# Fitting an antibody to the UPF0102 protein DCR65_00525

Let us begin with the surface that the binder covered. On our target, the UPF0102 protein DCR65_00525 from Gammaproteobacteria, it took in one face of a helix, the loop after it, a positively charged loop and a hydrophobic patch.

The target sequence: MTRHVEPPAPPADQRHARGRAAEQAALTAAESAGFSLVARNYRCRRGEIDLILTDQGVLVFVEVRYRSHPAFGDGAASITATKRRRIIAAATHFLGTCYRRTLPPCRFDVVSVSPPNYRVDWIRNAFGLDF

The starting antibody Fv: VH: QVQLVQSGAEVKKPGASVKVSCKASGYTFEDYFMHWVRQAPGQGLEWIGYISPYTGKTYYNQKFKNRVTMTRDTSTSTAYMELSRLRSEDTAVYYCARSDPGSLESLFAMDIWGQGTTLTVSS VL: DIQMTQSPSSLSASVGDRVTITCKASQSLSFMGLNLLNWYQQKPGKAPKLLIYAASTLQSGVPSRFSGSGSGTDFTLTISPVQAEDFATYYCQQGRSLPLTFGAGTKLELK

Predicted complex (target, then binder):
Amino acid sequence: MTRHVEPPAPPADQRHARGRAAEQAALTAAESAGFSLVARNYRCRRGEIDLILTDQGVLVFVEVRYRSHPAFGDGAASITATKRRRIIAAATHFLGTCYRRTLPPCRFDVVSVSPPNYRVDWIRNAFGLDF
Amino acid sequence: QVQLVQSGAEVKKPGASVKVSCKASGYTFEDYFMHWVRQAPGQGLEWIGYISPYTGKTYYNQKFKNRVTMTRDTSTSTAYMELSRLRSEDTAVYYCARSDPGSLESLFAMDIWGQGTTLTVSS
Amino acid sequence: DIQMTQSPSSLSASVGDRVTITCKASQSLSFMGLNLLNWYQQKPGKAPKLLIYAASTLQSGVPSRFSGSGSGTDFTLTISPVQAEDFATYYCQQGRSLPLTFGAGTKLELK
Repeated sequence: MTRHVEPPAPPADQRHARGRAAEQAALTAAESAGFSLVARNYRCRRGEIDLILTDQGVLVFVEVRYRSHPAFGDGAASITATKRRRIIAAATHFLGTCYRRTLPPCRFDVVSVSPPNYRVDWIRNAFGLDF
Repeated sequence: QVQLVQSGAEVKKPGASVKVSCKASGYTFEDYFMHWVRQAPGQGLEWIGYISPYTGKTYYNQKFKNRVTMTRDTSTSTAYMELSRLRSEDTAVYYCARSDPGSLESLFAMDIWGQGTTLTVSS
Repeated sequence: DIQMTQSPSSLSASVGDRVTITCKASQSLSFMGLNLLNWYQQKPGKAPKLLIYAASTLQSGVPSRFSGSGSGTDFTLTISPVQAEDFATYYCQQGRSLPLTFGAGTKLELK
């Protein structure tokens, strides 16, 4: 009796390589646009953020998504309410832990990275504190 | 039930040090910031600083810089504040209080307080 | 540092009254559409109790007779109707900037 109900998952190193490449593509695009890197892969117990950048004094919290089949420009709309809450929690934890005096101006951006060649689609102010 | 239980009253002489404990129960200790706030007799509230129990990072009000150390023990869910080179004006009730960094609305709102620890510094 | 000024320093009221307490910050407390201003109640010999955070959000378990309003630098705590258990000292506190700072307090006394 053959067991062919579930195809094998892609190798873990292949998924990690695509994730790192997507994040690097987003960072390269950000640096070309004049942003500066603050942190990568910031984590706390309740959430995580892929990139933390500054853009002319504004602190930018970035979620990077790799989409193997790009939708027609709605990659930001696919972030679930649960994922947004986790991003906000990590951002809040970063602000409370890593900023010393006053809360700086902030925003939340989403970056979709898609074939071909890691095309970057950057959505500024993709969501707010109340979604 | 969520609570913070502090160590008992202390009497100290000027120049000594004191270490106050604050034991948390009923919640995940590492998820919340722990603040320390004092109140001199007949006076208002004065913020001393806070610690993130998750990272161990601290921020101290500059008024207390170089005299205060905040630490924690995650295995016992206990935060500590040590104040050195005590003066008579350090006589106060010392409170621990938590805040929830899970949202910006609650980041620095102290929603649960310990019962307070009375410190008397007398010559 | 952001200075917080409360007024009045004390007031007297009867059960059933509407009272207002004001708090003024030396700098705006606005941040990303929020106003980072908190209100606490403290009874003699007790720790402070959070009533309101983010200027107008009622803390869980706090009666709806407490409400907060205001934005920027000017904030108000309203108690309506005042109950016997409401005599206490009330503090505002800003969460916009470190160090965190409190107002000097407003003592509410029941007649």

All structures here were modeled, and every effect on binding was an estimate, untested by experiment.

I will mark binder residues as heavy or light, numbered sequentially along each chain; unmarked residues are the target's. At the outset, heavy D31 and heavy D100 formed salt bridges with R45 and R46, respectively. The heavy chain also covered the helix around H93, while the light chain met the loop around R101 and the patch formed by C106, F108 and L129. Each mutant was built on, and compared with, the best design so far, which I will call the parent sequence.

## 1. Heavy G102A

This mutant was predicted to bind about as strongly as the parent sequence, which stayed in place. Glycine and alanine at this CDR-H3 position both merely grazed R46, I88, A89 and T92.

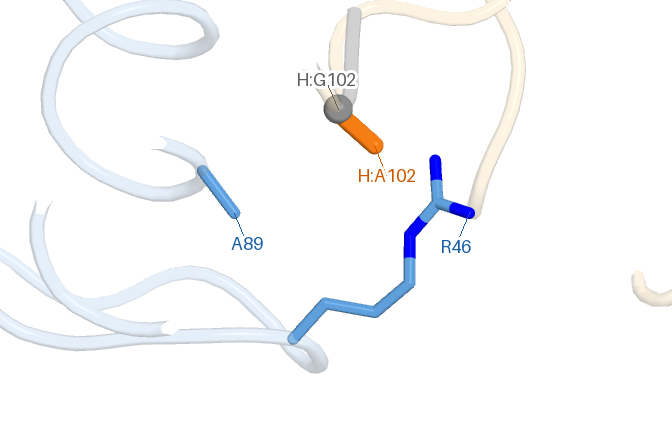
Heavy G102A near R46 and A89, with the old side chain gray, the new one orange and target residues blue. Dashes in these pictures mark polar contacts in a single prediction; the text goes by what most predictions agree on, which may be fewer bonds.

## 2. Light M32F

The predictions classed light M32F as affinity-lowering, and it was dropped. Both side chains reached from CDR-L1 to C106, F108 and L129, so the contacts did not explain the loss. Perhaps flexible methionine fitted this patch better than a rigid ring.

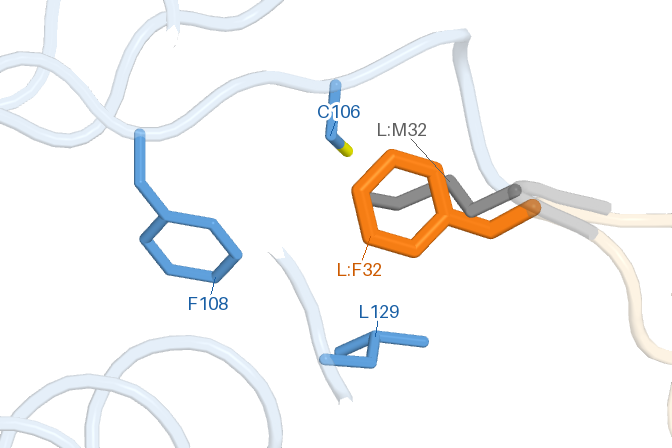
Light M32F beside C106, F108 and L129.

## 3. Light L98R

With light L98R, modeled binding tightened, and the mutant became the parent sequence. In CDR-L3, leucine had rested against R101 and shared a backbone hydrogen bond with it. Arginine kept both interactions and added hydrogen bonds to the backbone of L95, G96, C98 and R100.

Why might that help? The end of a helix exposes carbonyl oxygens, natural partners for a long, positively charged donor. Elsewhere, heavy Y59 met Y99, light F31 reached L95, and light R96 gained a backbone bond with L103.

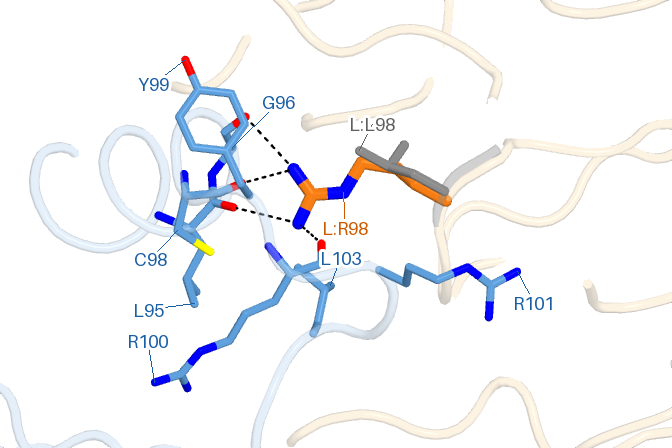
Light L98R with L95, G96, C98, Y99, R100, R101 and L103.

## 4. Heavy F33Y/Y50D/D100S/F108M

This combination was predicted to bind far less strongly than the parent sequence and was discarded. Heavy F33 had lain against the helix, heavy Y50 had bonded to the G96 backbone, and heavy D100 had paired with R46, while heavy F108 made little contact. No reliable bound structure emerged, so we could not blame any single mutation.

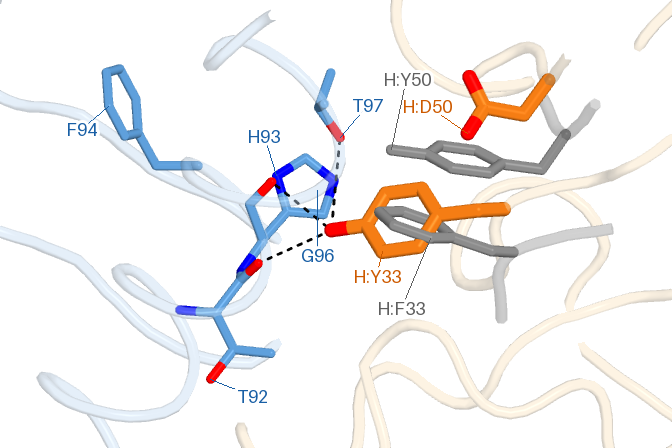
Heavy F33Y/Y50D with T92, H93, F94, G96 and T97.

## 5. Heavy S103T

Heavy S103T was computed to roughly preserve affinity and was not kept. This CDR-H3 serine only brushed T92, and threonine's extra methyl group did not change that.

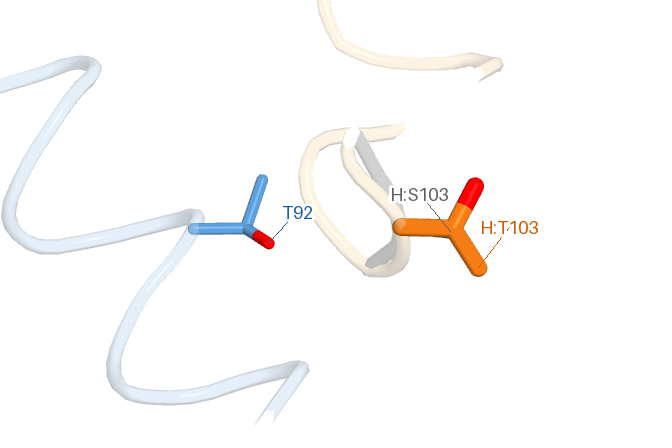
Heavy S103T beside T92.

## 6. Heavy G102A

As for heavy G102A, now alongside light R98, expected binding was much like that of the parent sequence, which stood. Glycine had skimmed R46 and A89; alanine also skimmed I88 and T92, while light F31 lost its contact with L95.

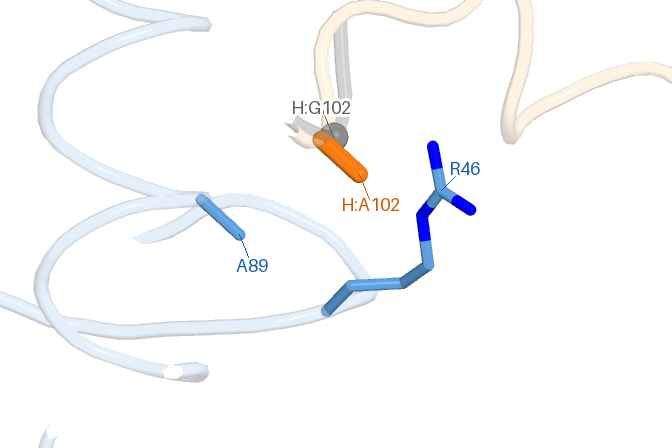
Heavy G102A beside R46 and A89.

## 7. Light R96M

The light R96M mutant roughly matched the parent sequence in predicted binding and was set aside. Methionine gave up arginine's side-chain hydrogen bond and packing with L103, leaning on T102 instead. Heavy Y59 also lost Y99, and light S97 lost its bond to R101. The backbone pairing with L103 survived, which may explain the tolerance at this CDR-L3 position.

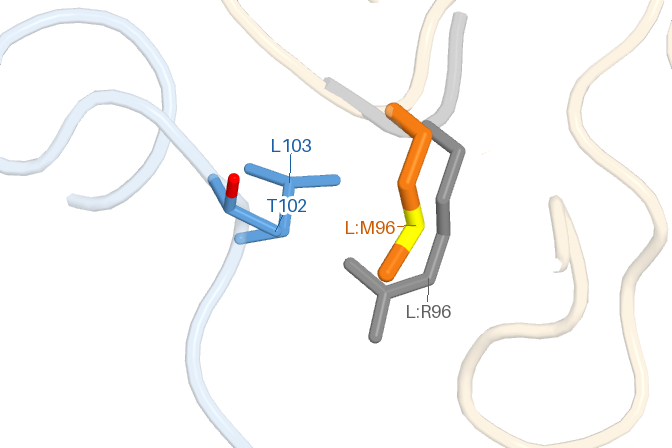
Light R96M with T102 and L103.

## 8. Heavy S52M/D100T/L107Y and light F31M

These mutations were computed to lower affinity sharply and were rejected. Previously, heavy S52 had hydrogen-bonded to H93, heavy D100 had paired with R46, heavy L107 had covered T92 and G96, and light F31 had touched L95, L103 and C106. The mutant could not be placed with confidence. Like mutant 4, it removed the charge at heavy D100, a plausible but unisolated cause.

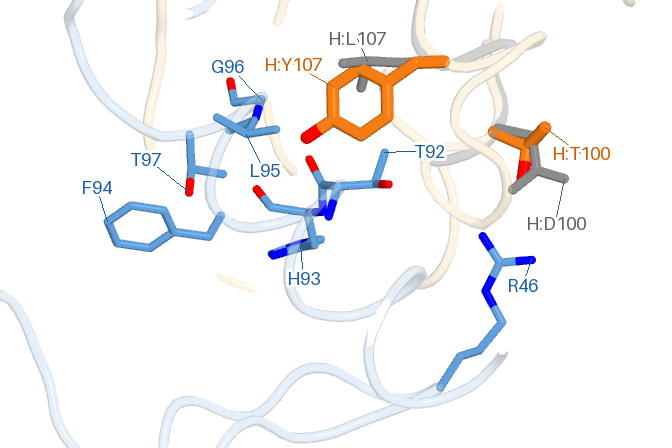
Heavy L107Y/D100T laid onto the earlier design's pose, with R46 and T92 through T97.

## 9. Heavy T55I

With heavy T55I, modeled binding stayed about level, and the parent sequence remained. Isoleucine in CDR-H2 settled against H93 and T97, which threonine had hardly reached. Notice that added contact brought no clear reward.

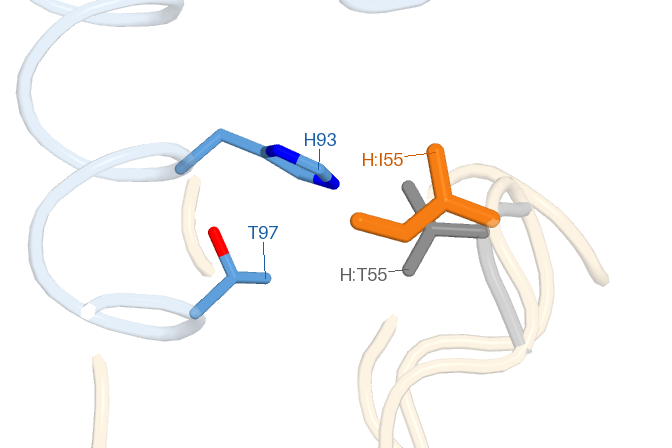
Heavy T55I beside H93 and T97.

## 10. Heavy T28H

This mutant was expected to bind about as well as the parent sequence and was not retained. Histidine in CDR-H1 turned a glancing contact with R45 into packing, and heavy D31 joined it there, but light R96 lost its packing against L103.

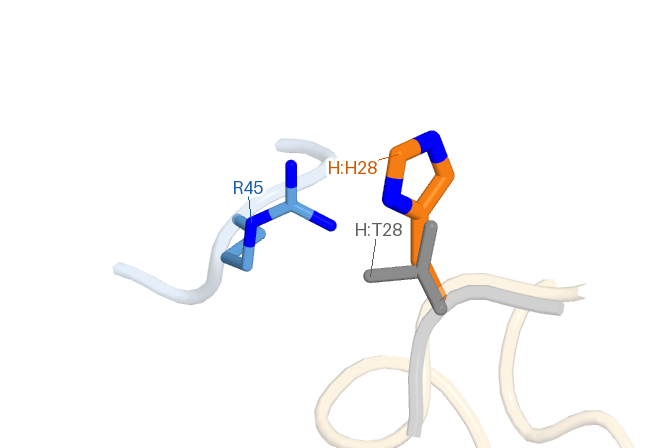
Heavy T28H next to R45.

## 11. Heavy P101S

The predictions marked heavy P101S as affinity-enhancing, and it was carried forward. Proline had rested against H93; serine made a backbone-to-backbone hydrogen bond with it. A small residue free of proline's ring may have let CDR-H3 settle differently on the helix.

The surroundings shifted too. Heavy D31 gained a salt bridge with R46, heavy K57 met T97, and heavy L104 reached I88. In exchange, heavy E30 lost a salt bridge with R45, and heavy L107 no longer lay against T92 and G96.

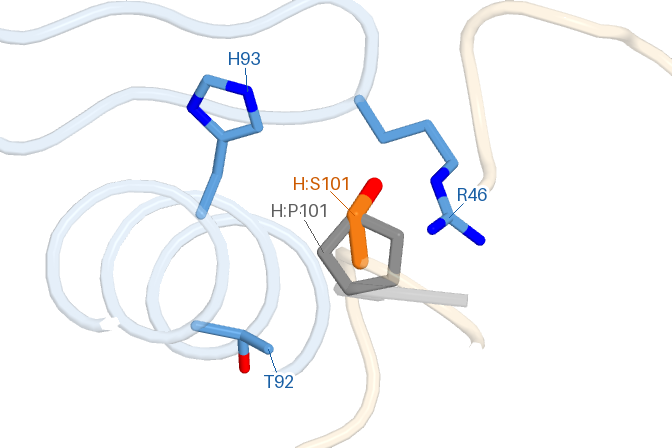
Heavy P101S with R46, T92 and H93.

## 12. Heavy S101L/E105L and light M32F/R96F

Here modeled binding became far looser, and the mutant was dropped. Heavy L101 traded the backbone bond with H93 for packing, while heavy position 105 had no lasting contact before or after. Light F32 added R107 and L129 to its neighbors, and light F96 touched T102 but lost the side-chain bond to L103. Earlier results made heavy S101L and light M32F reasonable suspects, though their shares could not be separated.

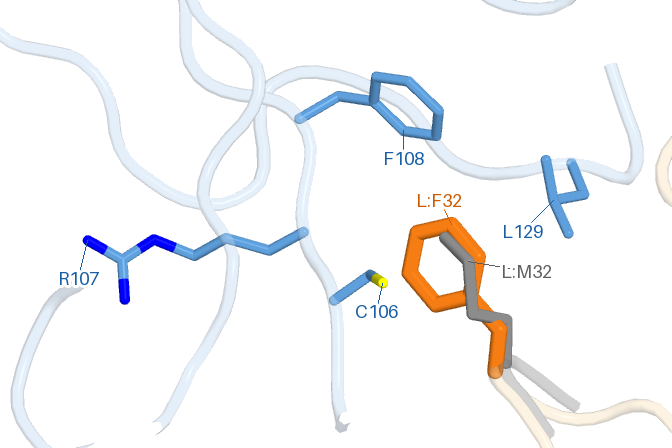
Light M32F with C106, R107, F108 and L129.

## 13. Heavy Y54W

The heavy Y54W mutant was predicted to bind about as strongly as the parent sequence and was passed over. Either aromatic side chain in CDR-H2 lay against C44 and R45, so the larger one apparently added little. Light S97 lost its bond to the R101 backbone.

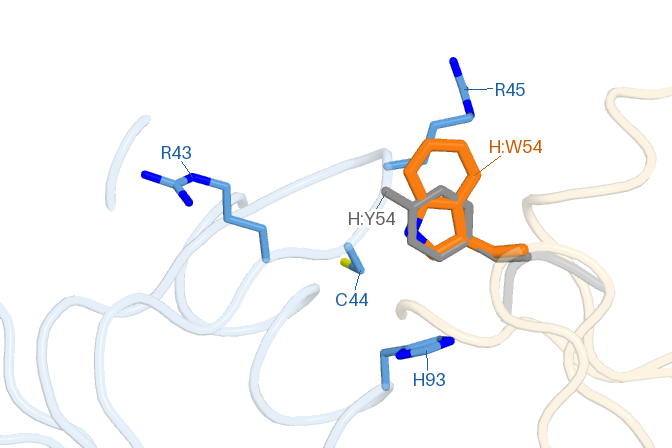
Heavy Y54W with R43, C44, R45 and H93.

## 14. Light R98P

Light R98P was computed to lower affinity, so arginine stayed. Its hydrogen bonds to the backbone of G96, R100 and R101 vanished, and proline found no stable contact. Proline has neither a side-chain donor nor a backbone NH, which probably explained the loss. Light D1 also lost its salt bridge with R101, light R96 its backbone pairing with L103, and light S97 its packing against T102.

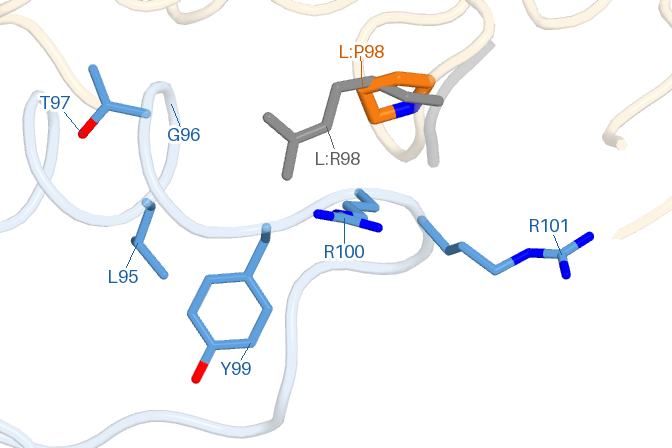
Light R98P with L95, G96, T97, Y99, R100 and R101.

## 15. Heavy S103D

For heavy S103D, expected binding was much the same, and the parent sequence held. Aspartate, like serine and threonine, scarcely reached T92, although heavy F108 gained contact with G96.

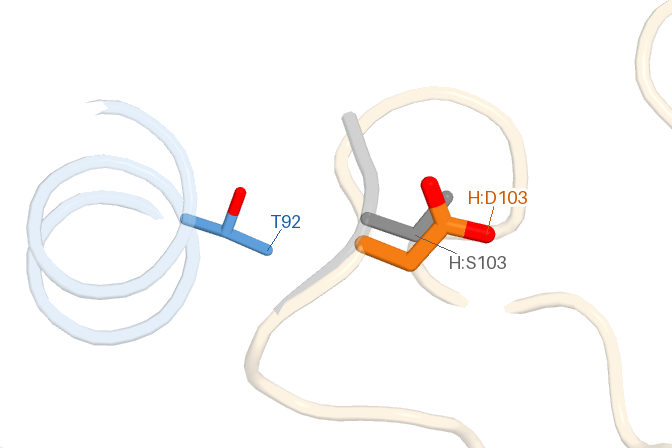
Heavy S103D beside T92.

## 16. Heavy S52D/G102A/L104P and light R96M

This mutant was predicted to bind more strongly than the parent sequence and replaced it. In CDR-H2, heavy D52 kept the hydrogen bond to H93 and added packing against T97. In CDR-H3, heavy A102 now pressed against R46 and A89, while heavy P104 retained leucine's contacts with I88, T92 and L129 but lost its backbone bond to T92. Light M96 kept the packing and backbone pairing with L103, without arginine's side-chain bond.

Elsewhere, heavy S101 bonded to R46, heavy L107 regained T92, and light R98 added a bond to R101, while heavy F33 left H93 and heavy K57 left T97. Alanine and proline may have stiffened the loop favorably, but no mutation could be credited individually. Remember that heavy G102A and light R96M had each looked neutral alone.

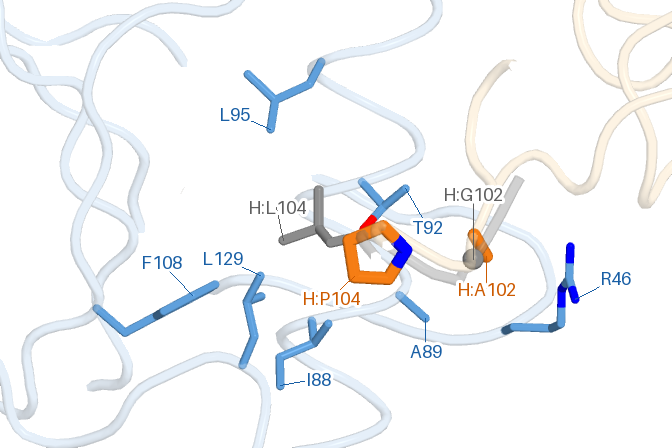
Heavy L104P/G102A with R46, I88, A89, T92, L95, F108 and L129.

## 17. Light L34Y

The predictions rated light L34Y as roughly affinity-preserving, and it was not adopted. Leucine and tyrosine in CDR-L1 both rested on L129, and the ring found no new partner.

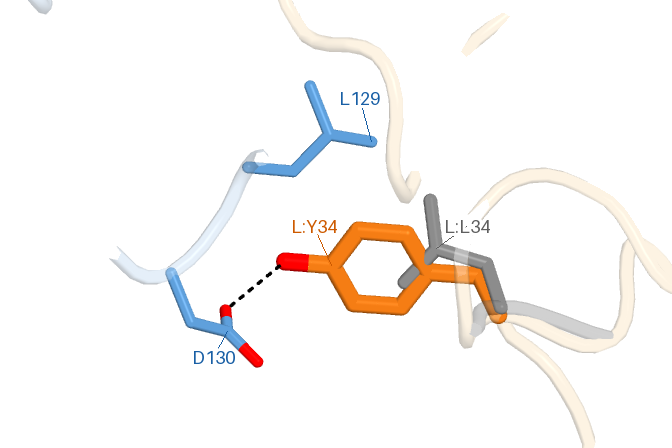
Light L34Y near L129 and D130.

## What this target wanted from a binder

The best design overall was mutant 16: VH: QVQLVQSGAEVKKPGASVKVSCKASGYTFEDYFMHWVRQAPGQGLEWIGYIDPYTGKTYYNQKFKNRVTMTRDTSTSTAYMELSRLRSEDTAVYYCARSDSASPESLFAMDIWGQGTTLTVSS VL: DIQMTQSPSSLSASVGDRVTITCKASQSLSFMGLNLLNWYQQKPGKAPKLLIYAASTLQSGVPSRFSGSGSGTDFTLTISPVQAEDFATYYCQQGMSRPLTFGAGTKLELK

It carried heavy S52D/P101S/G102A/L104P and light R96M/L98R. Its interface was modeled with confidence, and its predicted binding was far better than that of the starting design.

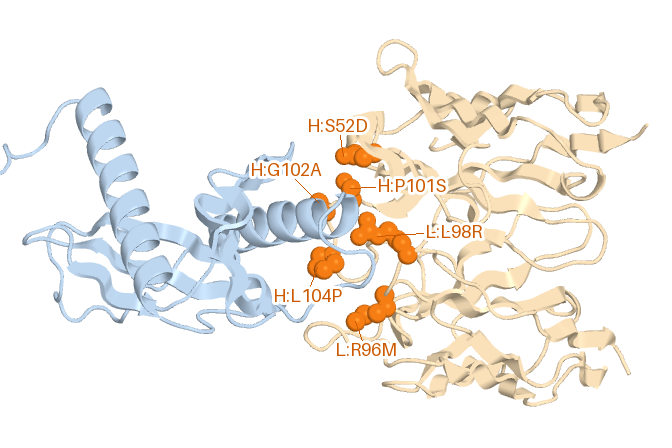
The final complex, with the target pale blue, the binder pale orange and side chains that differ from the start as orange spheres.

So what should we take home? The clearest lessons concerned the target's backbone. The predictions favored arginine at light 98, donating hydrogen bonds at the helix end, and a small serine at heavy 101, pairing its backbone with H93.

The favored design also set acidic heavy D31 and heavy D100 against the arginine loop, with aromatic heavy Y54 alongside. It covered the helix with aromatic heavy F33 and heavy Y50, hydrogen-bonding heavy D52, and nonpolar heavy A102, heavy P104 and heavy L107. Light F31, light M32 and light L34 supplied hydrophobic cover around C106 and L129. Many of these were never varied alone, so their roles remained inferences.

The predictions disfavored proline at light 98, phenylalanine at light 32, and combinations that replaced heavy D100 together with helix contacts. Extra bulk at heavy 28, heavy 54, heavy 55 or light 34, like the changes at heavy 103, left predicted binding about where it was.